# Minibinder design review: a thioesterase superfamily protein

The target is a thioesterase superfamily protein from Xanthobacter.

Target sequence: MTAREKPPLPTLDDFPVKASDTIRYGDTDKLGHVNNAVFSTFLETGRTRLLWGGAAAVAPEHASFVLARLVLDYRAEMLWPGEALIGTGVLSVGNSSITLSQAIFQGERCTATAETVLVLFDMVTRRPQPLPEESRARLADLKMRRPG

Starting binder: GRTIDVDLRFEPERGRYVVRAGGRRYIVPVGPAPRAFDPDRALVAVLSILNPELSRHLSEGFVRMIIDNVDFDGDRMRIRIIFLSAEERRRFR

The two are predicted to dock like this:
């Protein structure tokens, strides 16, 4: 490519972790569109499925992942009725942090993309802590199947 | 772009969050005196309070929202929410 084109939007199959959430009538504004704040709630559903959906939690007991940064790109409106489908996967693993790629879909249409940074906090000391090896091993199985 | 700075304080003895954003103060009850601050629940409360403002910004052509958890210490959380138009996203990060 002589110049970088915008990467194409992801598909749900690009993500190792899939979740769904019901679009509620109360989630919509008077124009029938899902409220913007609700997109973040759908993304949280996806993160929860990744962090808690396996045989054991990714975080050790007494620690929790805390949102440090979310960059959310709105791609299309979402409409009631229906379901939101959420894809989530790991882009990278730092010493105390993980970076996730997420996307929201209604049907086959990608309605939002996000990059999410979580930091593992020791909730007793309230300080970041390194990811234990057990957490790293589980995160390795949750890497994105395709970049972007 | 538009920026909203949010200061949230958890008051465990009163079972509530006190949220300051955009020059306004909000009291959000969180049920019986919880023992620990839950930052994910706190963020959900903030986004619920600001939902009309977030919806208005999309109708004004903003295409990117950035949430930064600028400070999380003790029972306080400080959040910056930034909205960017398509033009602003192209020119800035």
């Amino acid at each position: 490519m002589t110049a970088r084109e915008k990467p194409p939007l992801p598909t749900l199959d690009d993500f190792p972790v899939k979740a769904s959430d019901t679009i509620r009538y109360g989630d919509t504004d008077k124009l029938g569109h899902v409220n913007n704040a609700v997109f973040s709630t759908f993304l949280e559903t996806g993160r929860t499925r990744l962090l808690w959906g396996g045989a054991a939690a990714v975080a050790p007991e007494h620690a929790s992942f805390v949102l440090a940064r979310l960059v959310l790109d709105y791609r299309a409106e979402m409409l009631w009725p229906g379901e939101a489908l959420i894809g989530t996967g790991v882009l990278s693993v730092g010493n105390s942090s993980i970076t996730l790629s997420q996307a929201i879909f209604q049907g086959e249409r990608c309605t939002a993309t996000a990059e999410t940074v979580l930091v593992l906090f020791d909730m007793v000391t309230r300080r970041p802590q390194p990811l234990p090896e057990e957490s790293r091993a589980r995160l390795a199985d949750l890497k994105m199947r395709r970049p972007g | 772009g538009r920026t909203i700075d949010v200061d949230l304080r958890f008051e465990p003895e009163r079972g509530r969050y006190v949220v300051r954003a955009g020059g306004r103060r909000y009291i959000v009850p969180v049920g019986p005196a919880p023992r620990a601050f839950d930052p994910d629940r706190a963020l959900v409360a903030v986004l619920s309070i600001l939902n009309p403002e977030l919806s208005r910004h999309l109708s004004e052509g903003f295409v990117r929202m950035i949430i930064d958890n600028v400070d999380f210490d003790g029972d306080r959380m400080r959040i910056r929410i930034i909205f960017l138009s398509a033009e602003e996203r192209r020119r800035f990060r």

All structures and binding effects described here are computed, and none has been tested by experiment.

## The paired strand and neighboring helix

Round 1 makes N69W in binder strand 5, where the asparagine hydrogen-bonds to the backbone of target L67 and A68 and rests against A68. The predicted effect on binding is neutral. The tryptophan only grazes A68 and loses those bonds, while the backbone of binder D68 picks up a bond to target R69, which may compensate. The starting design remains the current lead.

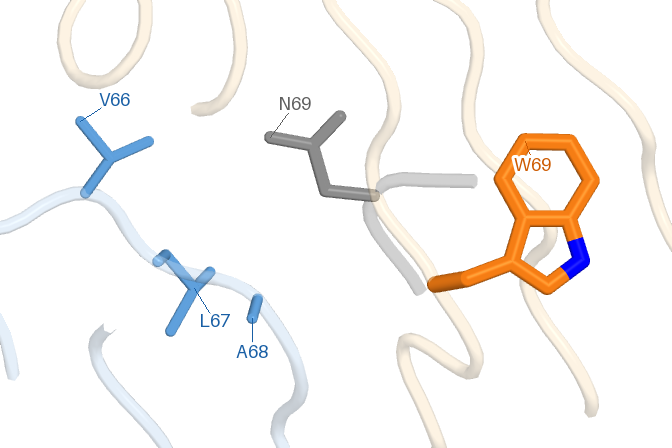
N69W, with the old side chain in gray, the new one in orange and target V66, L67 and A68 in blue. In every panel, a dashed line is a polar contact in that particular model; the text counts only contacts that most of the models share.

Round 2 combines F37D, L54V and I66Y. Loop residue F37 brushes target M123 and R126, L54 in helix 1 lies against target A37, and I66 in strand 4 contacts target V71. With these mutations, binding would probably be compromised. D37 meets M123, V54 touches target N36, and Y66 keeps V71 while hydrogen-bonding to target R69. Binder G74 loses its bond to R126, but with contacts both gained and lost, the cause is unclear.

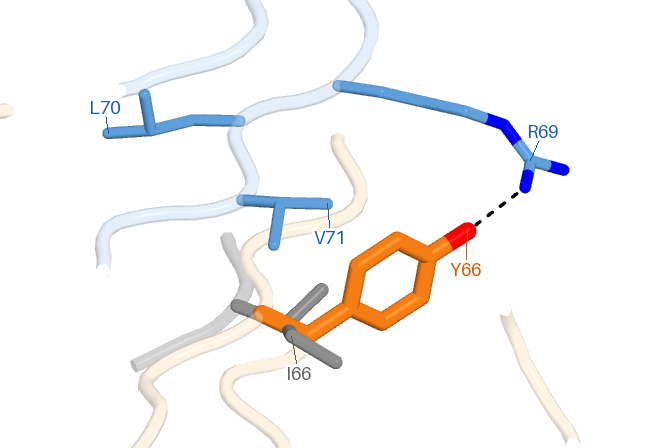
I66Y beside target R69, L70 and V71.

Round 3 combines F37V, R64N and I67R. F37 is peripheral, while in strand 4, R64 touches target V71 and forms a salt bridge with target D73, and I67 meets target L70 through both backbone and side chain. Judged against the current lead, the set confers greatly diminished predicted binding. No reliable bound arrangement emerges. Losing the salt bridge and putting a charge against a leucine are plausible causes, though neither is isolated.

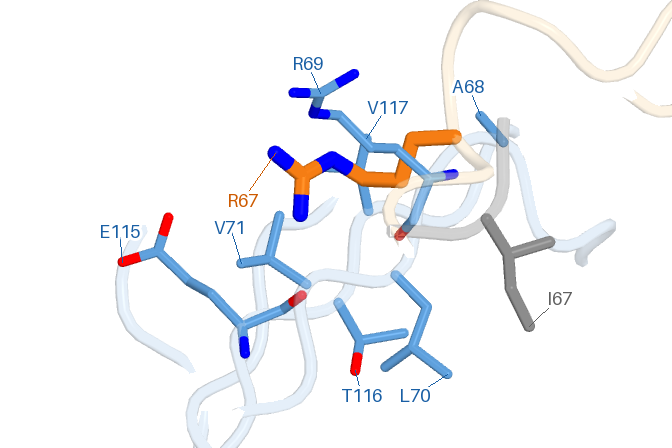
I67R overlaid on the current lead's pose, near target R69, L70, V71 and T116.

Round 4 makes L58M in a binder loop that contacts target N36 and Y74. The variant is expected to keep its affinity. Methionine reaches the same residues, suggesting that either of these similarly sized nonpolar side chains will serve. The current lead keeps L58.

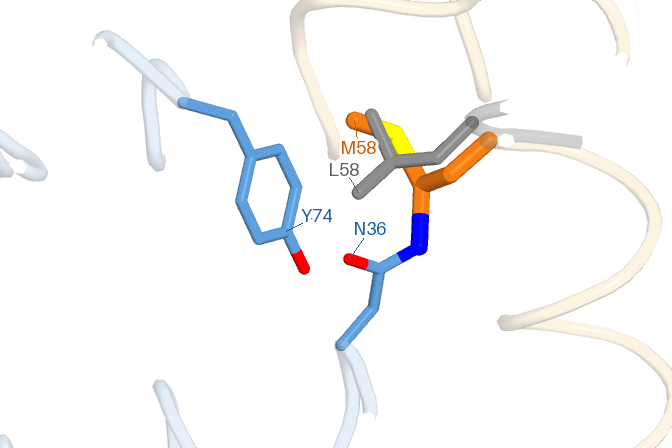
L58M with target N36 and Y74.

Round 5 alters helix 1 with L43K, V44M and L54F. L43 lies against target L67, V44 skims target E44, and L54 contacts target A37. Predicted affinity is diminished versus the current lead. K43 adds a hydrogen bond to the L67 backbone, M44 settles against target T41 and E44, and F54 stays on A37. These contacts do not explain the loss, although partly burying a lysine or crowding the helix face could be costly.

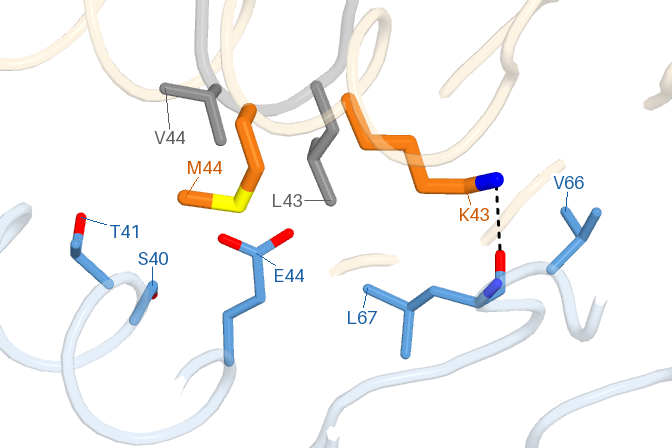
V44M and L43K near target T41, E44 and L67.

Round 6 makes P39Y in helix 1, where proline sits against target V66. The mutation is modeled as neutral for binding. Tyrosine keeps that contact, and farther along the helix, binder N51 gains a hydrogen bond to target N36. There seems to be room for the ring but no reward for it, and P39 stays.

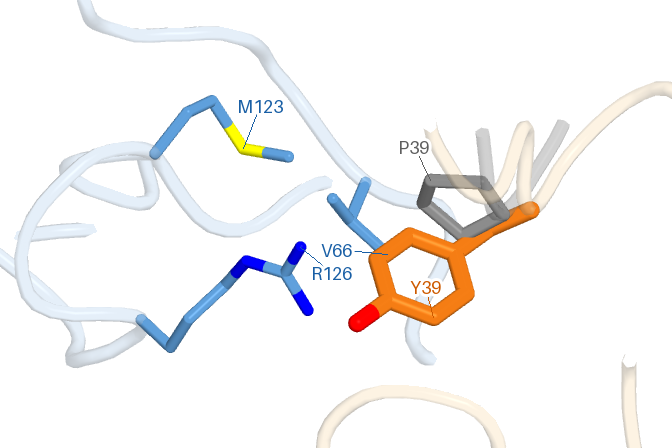
P39Y with target V66, M123 and R126.

Round 7 combines F37Y, L43A and M65R. F37 lightly touches target M123 and R126, L43 contacts target L67, and M65 in strand 4 pairs with the backbone of target L72 and leans on target Y74. The computed effect on binding is strongly negative. The variant cannot be placed on the target with confidence. Arginine may be hard to accommodate along the paired strands, and alanine offers less nonpolar surface, but their effects cannot be separated from each other or from F37Y.

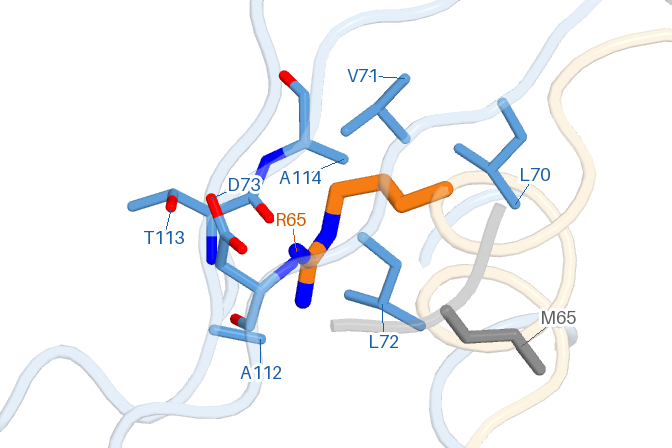
M65R overlaid on the current lead's pose, near target L70, V71, L72 and D73.

## The target's N35–A37 patch and the charged rim

Round 8 makes N51E in helix 1, where asparagine rests against target N35 and A37. With this mutation, binding would probably be improved. Glutamate hydrogen-bonds to the backbone of target N36 and A37 and to the N36 side chain, and binder L54 also comes against N36. These target residues begin a helix, where free backbone NH groups and a partial positive charge suit a carboxylate, so helix capping is the likely explanation. The N51E variant becomes the current lead.

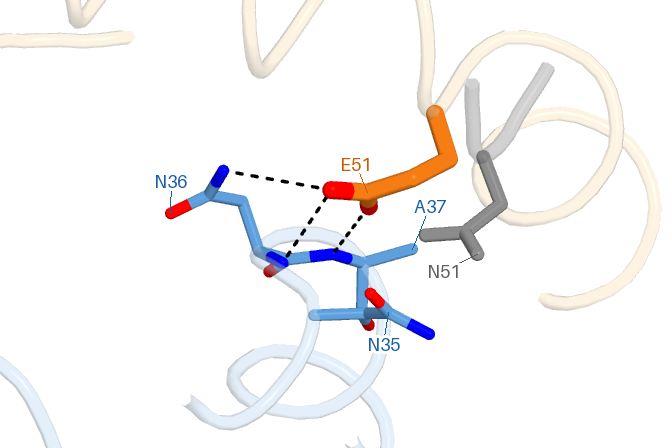
N51E with target N35, N36 and A37.

Round 9 makes D68W in the loop after strand 4, where aspartate touches target R69 and forms a salt bridge with it. Judged against the current lead, the mutation confers no predicted change in binding. Tryptophan lies against R69, and binder F72 gains contact with target M123. Either the salt bridge contributes little or the new packing replaces it. D68 is retained.

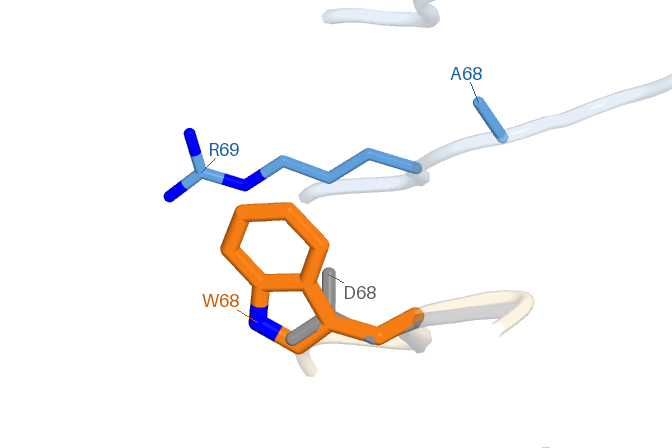
D68W beside target A68 and R69.

Round 10 makes L54E, replacing a leucine that now contacts target N36 and A37. The variant loses predicted affinity. E54 stays on N36 and hydrogen-bonds to target Y74, but binder E51 loses its bonds to the N36 side chain and A37 backbone. A second carboxylate one helical turn away probably repels E51 and disturbs the cap.

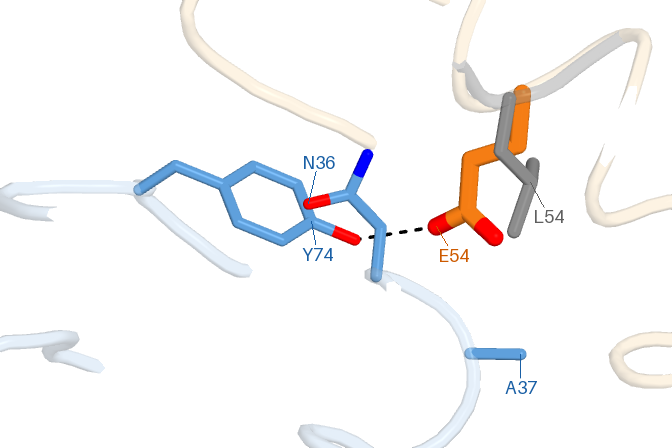
L54E with target N36, A37 and Y74.

Round 11 makes R41M in helix 1, where arginine has only marginal contact with target E44. Modeled affinity is retained from the current lead. Methionine finds no lasting target contact, suggesting that the position contributes little in this pose. R41 stays.

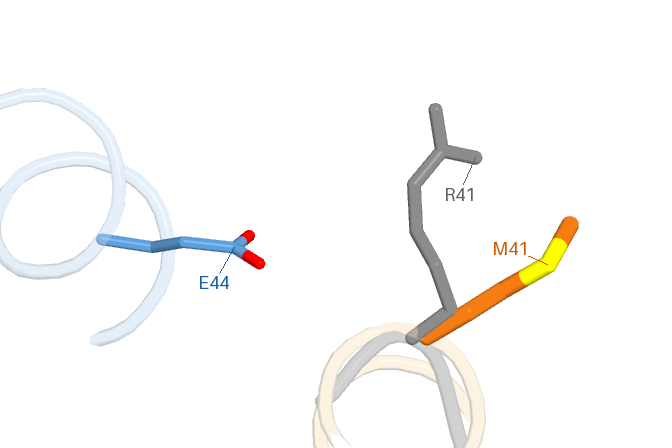
R41M near target E44.

Round 12 makes R89A in helix 2, where arginine forms a salt bridge with target D73 but also approaches the positive charge of target R75. The mutation is predicted to be neutral for binding. Alanine makes no steady contact, so the lost attraction and relieved repulsion may cancel. The current lead keeps R89.

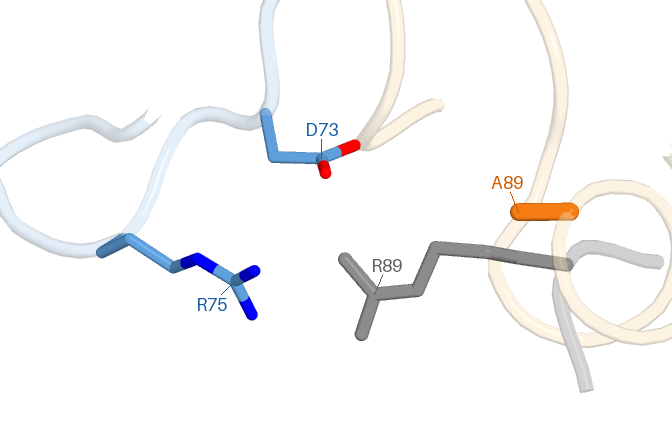
R89A near target D73 and R75.

Round 13 makes I66M in strand 4, where isoleucine lies against target V71. The expected effect on binding is neutral. Methionine preserves the contact, which apparently does not require a branched side chain. The mutation is not carried forward.

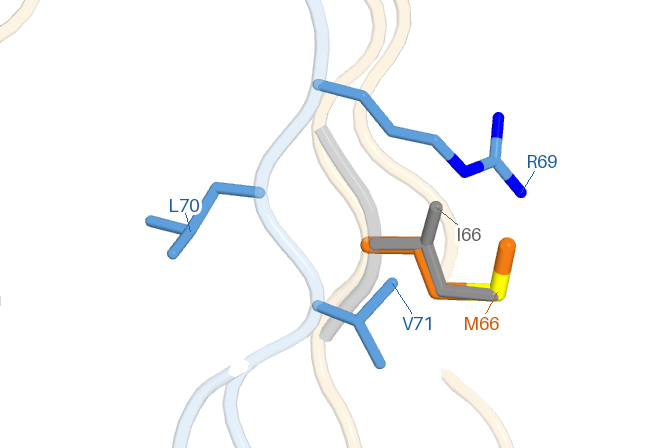
I66M beside target R69, L70 and V71.

Round 14 makes D68E, returning to the aspartate paired with target R69. Binding would probably be unaffected. Glutamate keeps the salt bridge without the close packing. Together with D68W, this suggests a position tolerant of both size and charge, and the current lead is unchanged.

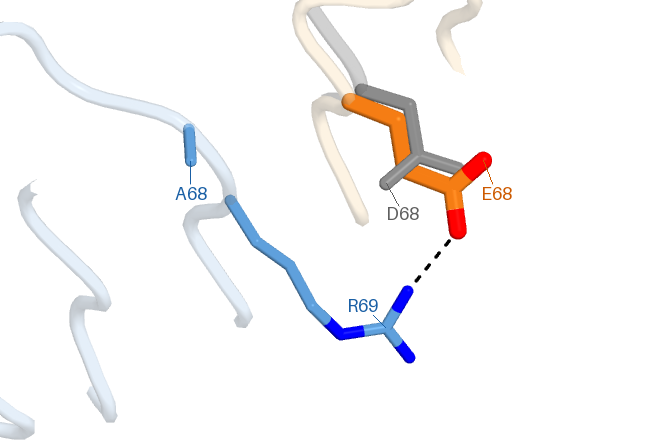
D68E beside target A68 and R69.

Round 15 makes E51D, shortening the side chain that touches target N35 and bonds to target N36 and A37. Judged against the current lead, it confers diminished predicted binding. Aspartate keeps the bonds to the target backbone but misses the N36 side chain. Binder L43 also leaves target L67, and binder L54 leaves N36. Since the charge is unchanged, reach appears to matter: glutamate may form the cap while letting the rest of helix 1 stay seated.

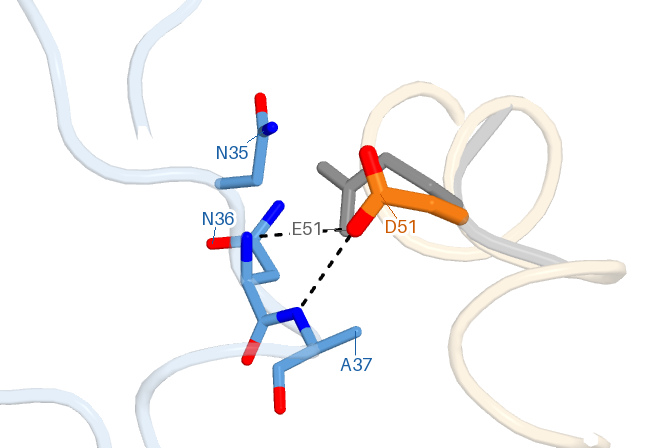
E51D with target N35, N36 and A37.

## The helix 1 face and the strand near target Y74

Round 16 combines D40E, L47W and I66M. In helix 1, D40 sits near the like charge of target E44 and L47 contacts target A37, while I66 meets target V71. The variant is predicted to lose a great deal of affinity. E40 remains near E44, W47 lies against target S40, and M66 keeps V71, but binder E51 loses its hold on target N36. Because I66M alone is neutral, suspicion falls on the helix mutations. The bulky tryptophan may displace the cap, or the longer acid may worsen repulsion.

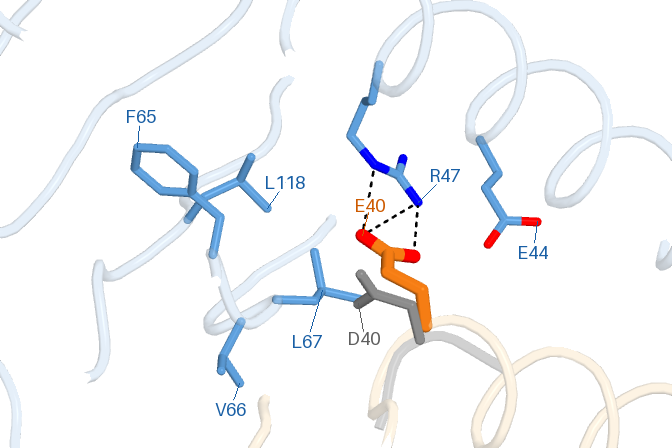
D40E among target E44, R47, V66 and L67.

Round 17 combines L54I, V63I and M65V. L54 contacts target N36 and A37, while V63 and M65 in strand 4 pair with the backbones of target Y74 and L72, respectively. Computed affinity is improved over the current lead. The strand pairing persists, I63 adds packing against Y74, and I54 only brushes N36. The binder shifts: its D40 gains a salt bridge with target R47, its P39 moves from target V66 to L67, and its L43 leaves L67. Beta-branched valine may steady the strand while isoleucine fills space beside Y74, but no single mutation can be credited. All three join the current lead.

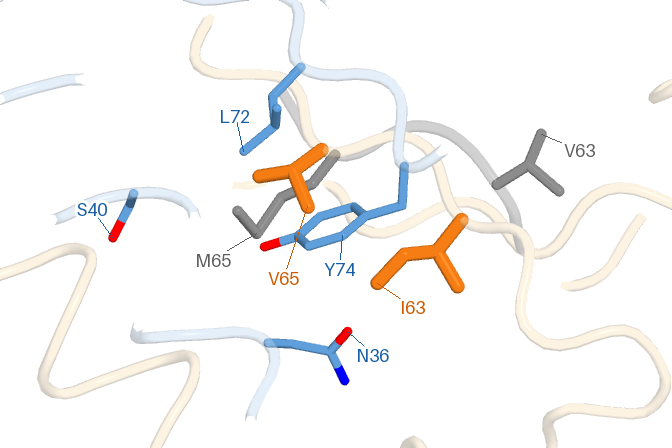
M65V and V63I with target N36, S40, L72 and Y74.

Round 18 makes R64I in strand 4, where arginine lies across target V71 and D73 and forms a salt bridge with D73. The mutation is predicted to be unfavorable for binding. The pose shifts, and I64 rests on target Y74, taking over the backbone bond made by binder I63. Binder F62 loses Y74, and binder R41 loses a salt bridge with target E44. The arginine's pairing with D73 may therefore help hold the strands in register, and R64 stays.

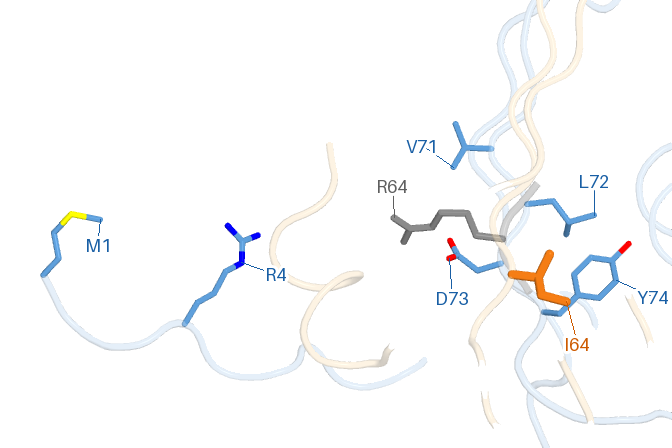
R64I near target V71, L72, D73 and Y74.

## The whole interface

The best design is the round 17 variant, carrying N51E, L54I, V63I and M65V. Its interface is modeled with confidence, and its predicted binding is far better than that of the starting binder.

Final binder: GRTIDVDLRFEPERGRYVVRAGGRRYIVPVGPAPRAFDPDRALVAVLSILEPEISRHLSEGFIRVIIDNVDFDGDRMRIRIIFLSAEERRRFR

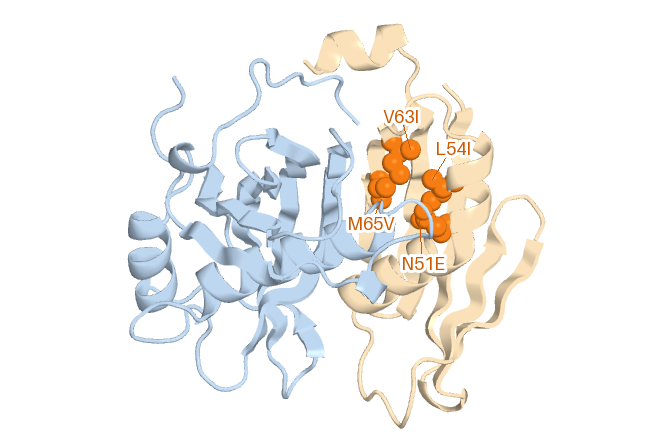
The final complex, with the target in pale blue, the binder in pale orange and side chains that differ from the start as orange spheres.

The predictions favor a binder strand paired with target L70, L72 and Y74 through the backbones of binder I67, V65 and I63. Nonpolar, beta-branched side chains suit these positions, with arginine at binder position 64 to meet target D73. Binder F62 on target Y74 and R75, and binder F72 on target V66 and F121, flank this pairing, though neither is varied here.

On helix 1, the clearest preference is for glutamate at position 51, long enough to reach both the backbone and side chain of target N36. Leucine or isoleucine suits nearby position 54. Binder positions 39, 41, 58, 66, 68, 69 and 89 tolerate the single mutations tried, with no predicted gain.

The predictions argue against shortening E51, placing another acid at position 54 or trading R64 for isoleucine. Combined mutations also warn, less specifically, against arginine at 65 or 67 and extra bulk on the contact face of helix 1. Overall, they favor preserving the helix cap and strand register over adding contacts that disturb either.